# Antibody Fv recognition of a VapC family toxin

The target is a type II toxin-antitoxin system VapC family toxin from a Deltaproteobacteria bacterium.

Target sequence: MDRRVTSRWLFDTSVYVAVLRDEAFAREFRPRYLRDIPHTHFSSVVAQELLAGARTPRHERQAGALYEPFERARRFVTPSHRVWKETGTLLAALARKQPRLRSKLARGFLNDVLIALSARGIGAAVVTRNGEDFRLIQQFRTFGLDVI

Starting Fv, with heavy (HC) and light (LC) chains each numbered sequentially: VH: QVQLQQSDAELVKPGASVKISCKASGYDEDEYVMHWAKQKPEQGLEWIGYIDPNDGDTKYNEKFKGKATLTADKSSSTAYMQLNSLTSEDSAVYFCKRGFYDHWGQGTTLTVSS VL: DIQMTQSPASLSVSVGETVTITCRASENIKNFLAWYQQKQGKSPQLLVYAASNLADGVPSRFSGSGSGTQYSLKINSLQSEDFGSYYCQHSLVYPWTFGGGTRLEIK

In silico complex, binder last:
Amino acid sequence: MDRRVTSRWLFDTSVYVAVLRDEAFAREFRPRYLRDIPHTHFSSVVAQELLAGARTPRHERQAGALYEPFERARRFVTPSHRVWKETGTLLAALARKQPRLRSKLARGFLNDVLIALSARGIGAAVVTRNGEDFRLIQQFRTFGLDVI
Amino acid sequence: QVQLQQSDAELVKPGASVKISCKASGYDEDEYVMHWAKQKPEQGLEWIGYIDPNDGDTKYNEKFKGKATLTADKSSSTAYMQLNSLTSEDSAVYFCKRGFYDHWGQGTTLTVSS
Amino acid sequence: DIQMTQSPASLSVSVGETVTITCRASENIKNFLAWYQQKQGKSPQLLVYAASNLADGVPSRFSGSGSGTQYSLKINSLQSEDFGSYYCQHSLVYPWTFGGGTRLEIK
């Protein structure tokens, strides 16, 4: 009937941070969030990043409010052993083919690769506000990417 | 690395049902969700739907609801598509594929003939 | 549904020529666009994904470009093995849809 049913999505940390910290973005994004949430999974890597960035108990509660419903709904995705191995292989390939980027890779690119490969595994597209790293990953592995 | 092996061609009569299989093998398990597509020479390619073998989640192109039923057996890494109430319009090559962009099966030719 | 309009429907060209195949989407598909090559009797083979990334093993004479609603596949210095059919496909929302195809034939 409704042919405009959304894809499976995995929002990265930048989207959730913007929802929490940018009132104009949160208002603009709200219609999409409400439409897409039944088809969205939550990454354990994203949950870890949100919690690591929480500087106050209020920030910690805000992070929990975002991911806990997904735990209850069993739509939480955690990188499998295979995803971890493939992350290592991809990082090695990138380091060999683009040596100039090696220092950039050492500074936390790992989490973006885990998120992308987890999304690939469940047939979801990554939604992000920070396209540079994900477009680079996409040169090595296929996955859906929506840069907003 | 990933290989998708589909079942053999089928010749069937109108009104019958058929079940086409797609077995995944190889080292590359980057995308597990299995998509299906139909190709007729005159009409090109049409997406039928997908199945996620981990939880049974399915999505169908509205054109194929009632016609196609997608199932999967995770333990054997095999996805299935059942086509019901066959007519000559169902004669086509059917493909399974993994993911957004890659890894197609070799195709299964279905001929529906009276 | 998002409509994918592919042109031309067929081309007759010689080895060594440069060809361009285009795909227009009825709405912004945000680079969720693949190009496939299909030889007679074979399954489609991925050439380009996410509008512009070459798939592994695809010769560099192939390139994809575009954004929004307009996308192109370019083949430089056509080789004899490049003859066959080409399809674009979007994967932004369901249903996924394909262009009508382009048959590339030897002149």

All structures and outcomes here are a model's predictions, unverified by measurement.

## Step 1. HC D30P/LC Y94R

HC D30, in CDR-H1, grazes target G121, and LC Y94, in CDR-L3, rests against target S7. Adding HC D30P/LC Y94R to the binder should make binding far weaker.

The variant cannot be placed reliably on the target. Proline may distort its loop, or arginine may be repelled by the target's basic N-terminal segment, but the two effects cannot be separated. The starting Fv remains the working design.

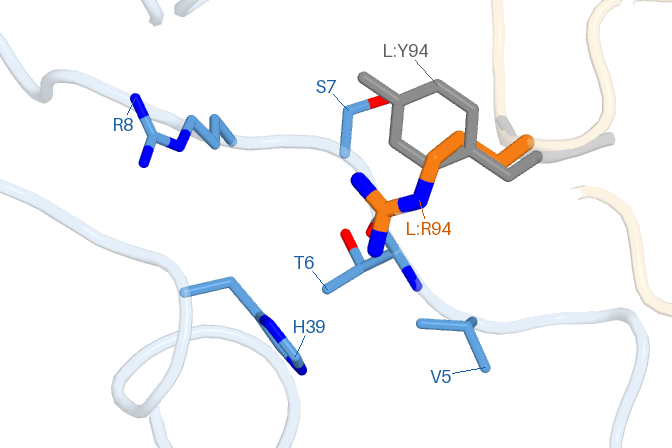
LC Y94R near target V5, T6, S7 and R8, with the old side chain gray, the new one orange and target residues blue. The close-ups each come from a single predicted structure, whose polar contacts are dashed; the text goes by what most predictions agree on, which may be fewer bonds.

## Step 2. LC Y49P

Framework residue LC Y49 hydrogen-bonds to the backbone of target Q138 and lies against target Q138, R141 and T142. In predicted binding, LC Y49P makes the binder far inferior to the working design.

No dependable binding mode emerges. Proline offers neither the aromatic face nor the hydroxyl, and it may also disturb the framework backbone. Tyrosine stays.

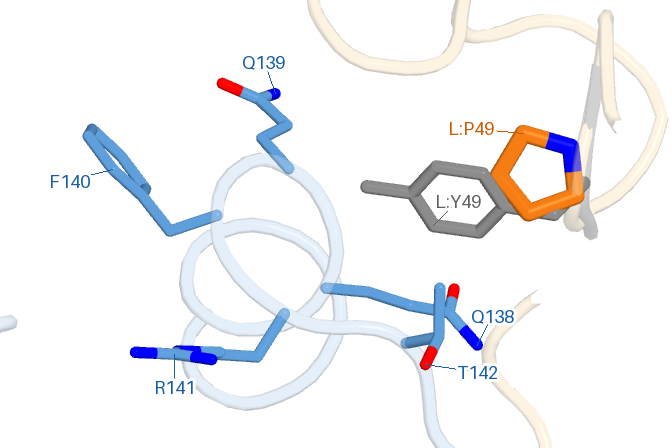
LC Y49P beside target residues Q138 to T142.

## Step 3. HC D30R/LC A50S

HC D30 makes only glancing contact with target G121, while LC A50, in CDR-L2, sits against target Q138. HC D30R/LC A50S is expected to render the binder much less potent at binding than the working design.

The variant's contacts are uncertain. Arginine could be unwelcome near target R120 and R141, and serine could spoil a small nonpolar contact. Neither can be blamed alone, and both are dropped.

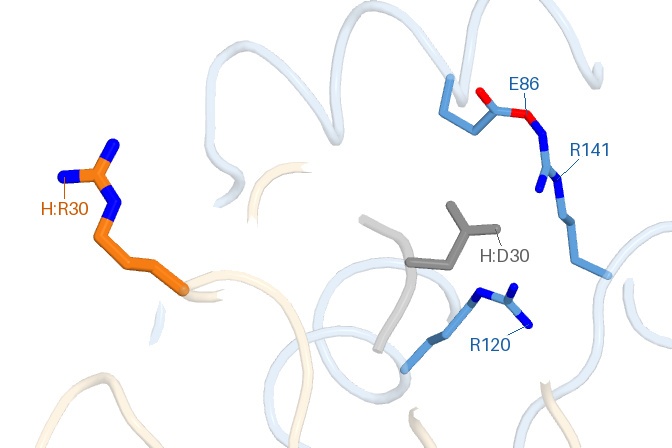
HC D30R with target E86, R120 and R141.

## Step 4. HC E31K

HC E31, in CDR-H1, brushes target G121. The modelled grip of the HC E31K variant on the target loosens.

Lysine just reaches target S80 and G121, the Fv shifts, and the LC L92 backbone loses its hydrogen bond to target S7. A positive charge may sit poorly against this arginine-rich surface, with effects reaching the other chain. The working design keeps glutamate.

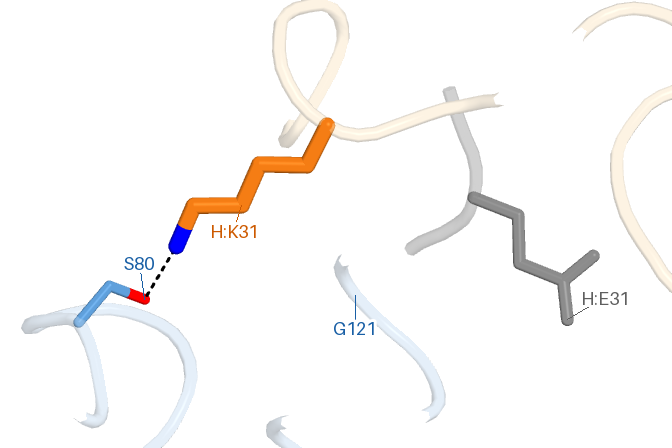
HC E31K with target S80 and G121.

## Step 5. HC F100L

HC F100, in CDR-H3, covers target G123, A124, A125 and G144. The HC F100L variant, set against the working design, is predicted to be a much weaker binder.

The model finds no convincing placement. Glycines and alanines leave the target backbone accessible to a broad, flat ring, which the smaller, branched leucine probably cannot replace despite being hydrophobic. Phenylalanine is retained.

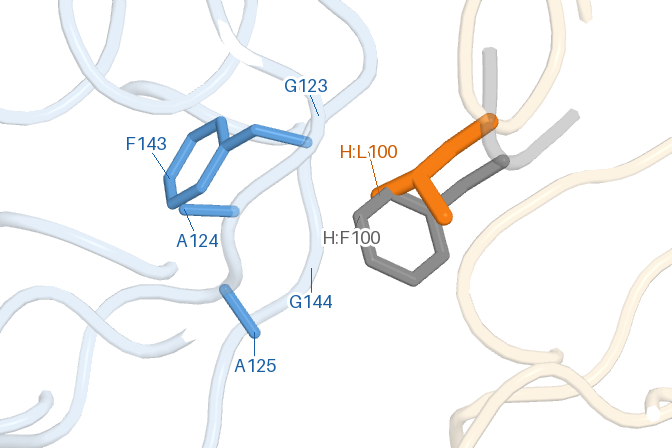
HC F100L with target G123, A124, A125, F143 and G144.

## Step 6. HC E29S

HC E29, in CDR-H1, leans on target R82. Against the working design, the HC E29S variant roughly ties on computed affinity.

Serine makes no lasting contact, but hydrogen bonds appear from HC E31 to target S80, from HC Y50 to target R8, and between the backbones of HC V33 and target G121. These may offset the loss, or the original contact may matter little. The mutation is not carried forward.

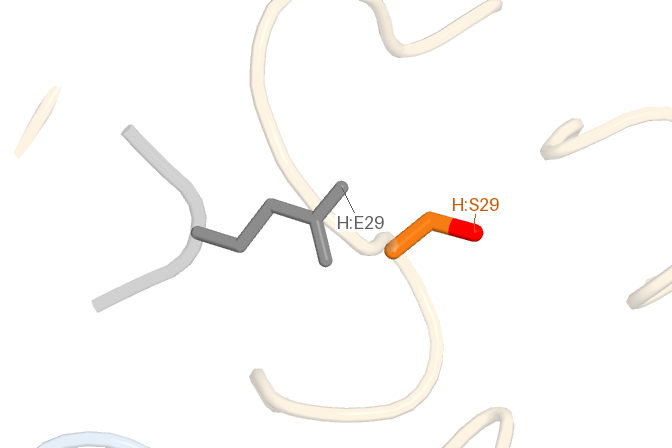
HC E29S, with no target residue close enough to draw.

## Step 7. HC E29Q/LC K30D

HC E29 touches target R82, while LC K30, in CDR-L1, forms a salt bridge with target D146 close to the like-charged target R32. Adding HC E29Q/LC K30D should make binding far weaker.

The bound structure is too uncertain to read. Since HC position 29 tolerates serine, suspicion falls on LC K30D, which would set one carboxylate against another, although the pairing prevents a firm assignment. Both mutations are discarded.

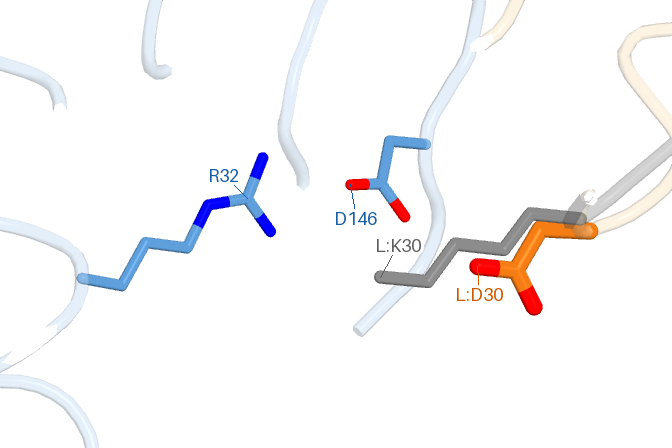
LC K30D with target R32 and D146.

## Step 8. HC D102E

HC D102, in CDR-H3, lies just within reach of target R120 and T142. In modelled binding, HC D102E makes the binder superior to the working design.

Glutamate only skims target T142, while elsewhere HC Y27 settles against target R82. The extra methylene may allow a small adjustment of fit, but the local contacts do not explain the gain. HC D102E enters the working design.

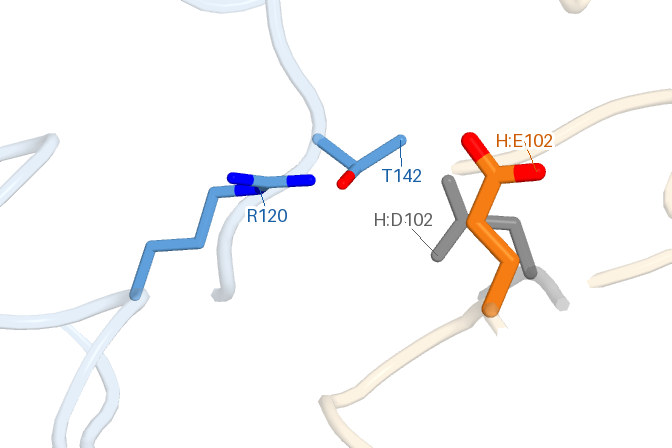
HC D102E with target R120 and T142.

## Step 9. HC D52L/LC E27D

HC D52, in CDR-H2, lies against target R8 and forms a salt bridge with it. LC E27, in CDR-L1, makes a salt bridge with target R4. HC D52L/LC E27D is predicted to render the binder more potent at binding than the working design.

Leucine now meets target I122, the shorter LC D27 holds no steady contact, and LC Y94 parts from target V5. A hydrophobic contact plausibly outweighs the lost salt bridges, whose attraction is partly spent on shedding water, though neither mutation is tested alone. Both are carried forward.

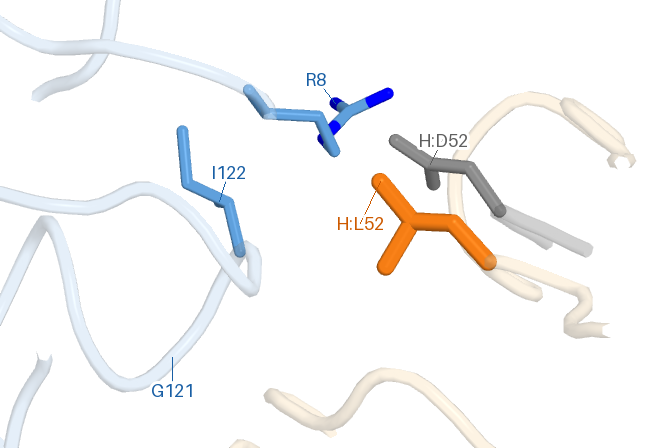
HC D52L with target R8, G121 and I122.

## Step 10. HC Y32F/LC V93Y

HC Y32, in CDR-H1, shares a backbone-to-backbone hydrogen bond with target G121, and LC V93, in CDR-L3, contacts target T6. The predicted grip of the HC Y32F/LC V93Y variant tightens.

HC F32 only grazes target G121 in this structure, whereas LC Y93 spans target R4 and T6, and LC Y94 regains target V5. Broader coverage of the target's N-terminal segment is a likely reason, but removing the HC hydroxyl could also contribute. Both join the working design.

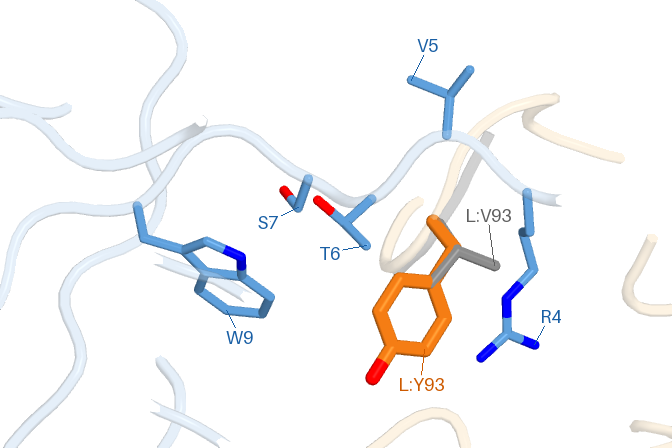
LC V93Y with target R4, V5, T6, S7 and W9.

## Step 11. LC D27E/LC Y94M

LC D27 now brushes target R4, while LC Y94 rests on target V5, their backbones hydrogen-bonded. The LC D27E/LC Y94M variant, set against the working design, is computed to be a roughly equivalent binder.

Glutamate restores the salt bridge to target R4, and methionine keeps the backbone bond while moving onto target T6. HC L52 and HC D57 gain packing against target R8, but HC K59 leaves target V5 and LC L92 loses its bond to target S7. These exchanges appear to cancel, and the working design is unchanged.

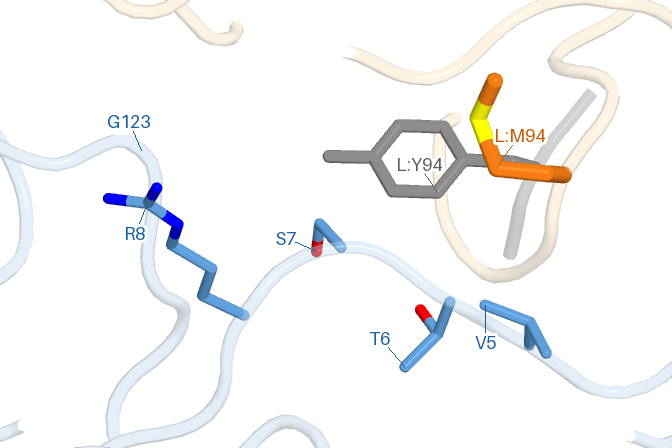
LC Y94M with target V5, T6, S7, R8 and G123.

## Step 12. LC L92W

LC L92, in CDR-L3, engages target S7 through a backbone hydrogen bond. Against the working design, the LC L92W variant wins on predicted affinity.

That bond gives way to tryptophan packing against target W9 and D146, and LC Y93 also reaches target W9. The large indole probably covers surface that leucine leaves unused. The mutation is adopted.

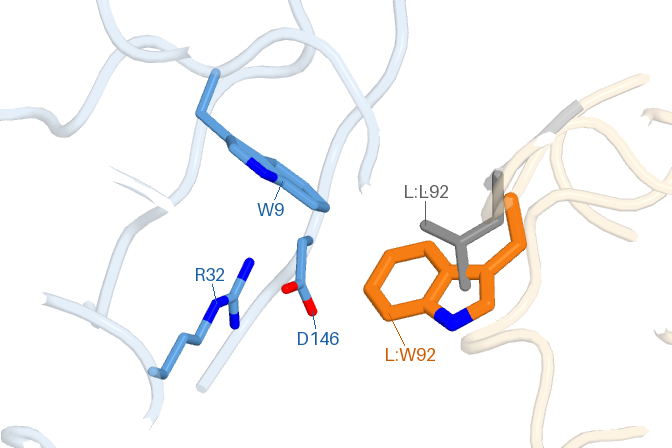
LC L92W with target W9, R32 and D146.

## Step 13. LC W92D

LC W92 lies across target W9 and D146. Adding LC W92D to the binder should make binding much weaker.

Aspartate recovers the backbone bond to target S7 but gives up the indole's contacts, and HC E102 loses its packing against target T142. Lost aromatic surface, perhaps with repulsion from target D146, would account for the decline. Tryptophan stays.

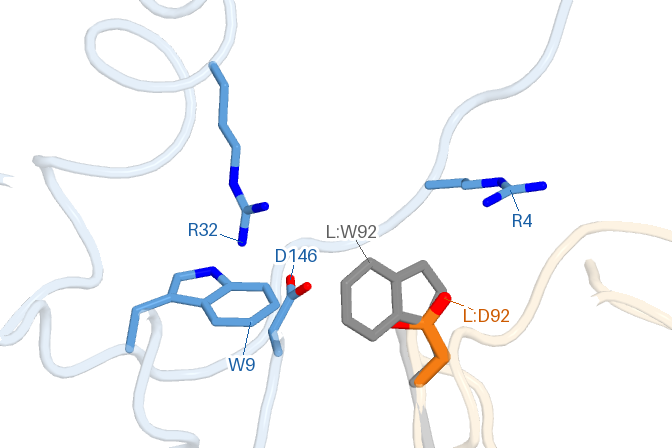
LC W92D with target R4, W9, R32 and D146.

## Step 14. HC E31F

HC E31 now sits against target G121 and shares a backbone-to-backbone hydrogen bond with target I122. In computed binding, HC E31F leaves the binder about on par with the working design.

Phenylalanine finds no stable partner, and HC D28 loses contact with target R82, so the contacts do not explain the tie. Taken with the lysine result, it suggests that avoiding positive charge here matters more than keeping glutamate. The mutation is not adopted.

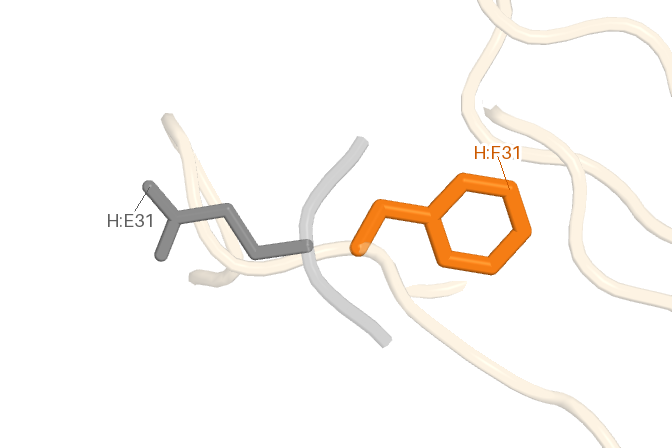
HC E31F, with no target residue near enough to be shown.

## What the target asks of a binder

The best design overall carries HC Y32F/D52L/D102E and LC E27D/L92W/V93Y. It is predicted to bind far better than the starting Fv, and its interface is modelled with confidence.

Final sequence: VH: QVQLQQSDAELVKPGASVKISCKASGYDEDEFVMHWAKQKPEQGLEWIGYILPNDGDTKYNEKFKGKATLTADKSSSTAYMQLNSLTSEDSAVYFCKRGFYEHWGQGTTLTVSS VL: DIQMTQSPASLSVSVGETVTITCRASDNIKNFLAWYQQKQGKSPQLLVYAASNLADGVPSRFSGSGSGTQYSLKINSLQSEDFGSYYCQHSWYYPWTFGGGTRLEIK

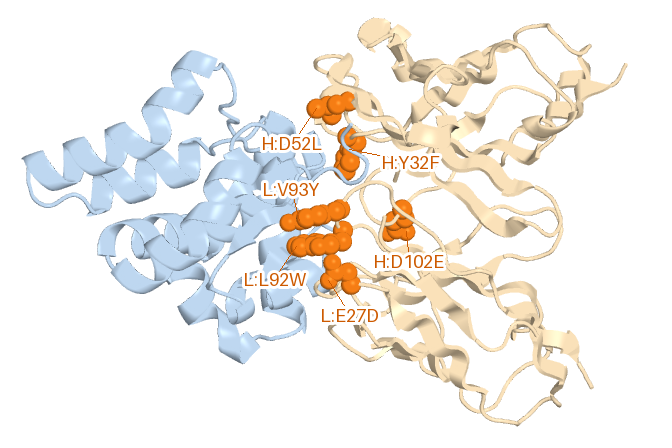
The final complex, with the target pale blue, the binder pale orange and side chains that differ from the start as orange spheres.

The predictions favor an interface built on aromatic side chains. The clearest cases are HC F100 on the target's glycine- and alanine-rich patch, LC Y49 at target Q138 and T142, and LC W92 at target W9 and D146. Paired mutations lend less direct support to hydrophobic HC L52 at target I122, HC F32 at target R120 and G121, and LC Y93, which in the final model covers target R4, T6 and W9 and hydrogen-bonds to target R35.

Around these, the favored design has salt bridges from LC K30 to target D146, HC D57 to target R8 and LC D27 to target R4, with glutamate preferred to aspartate at HC position 102. HC positions 29 and 31 and LC position 94 appear to accept some uncharged replacements.

The predictions argue against trading the principal aromatic rings for smaller side chains and against lysine at HC position 31. Less certainly, they disfavor acidic residues facing target D146, arginine at LC position 94, and proline or arginine at HC position 30.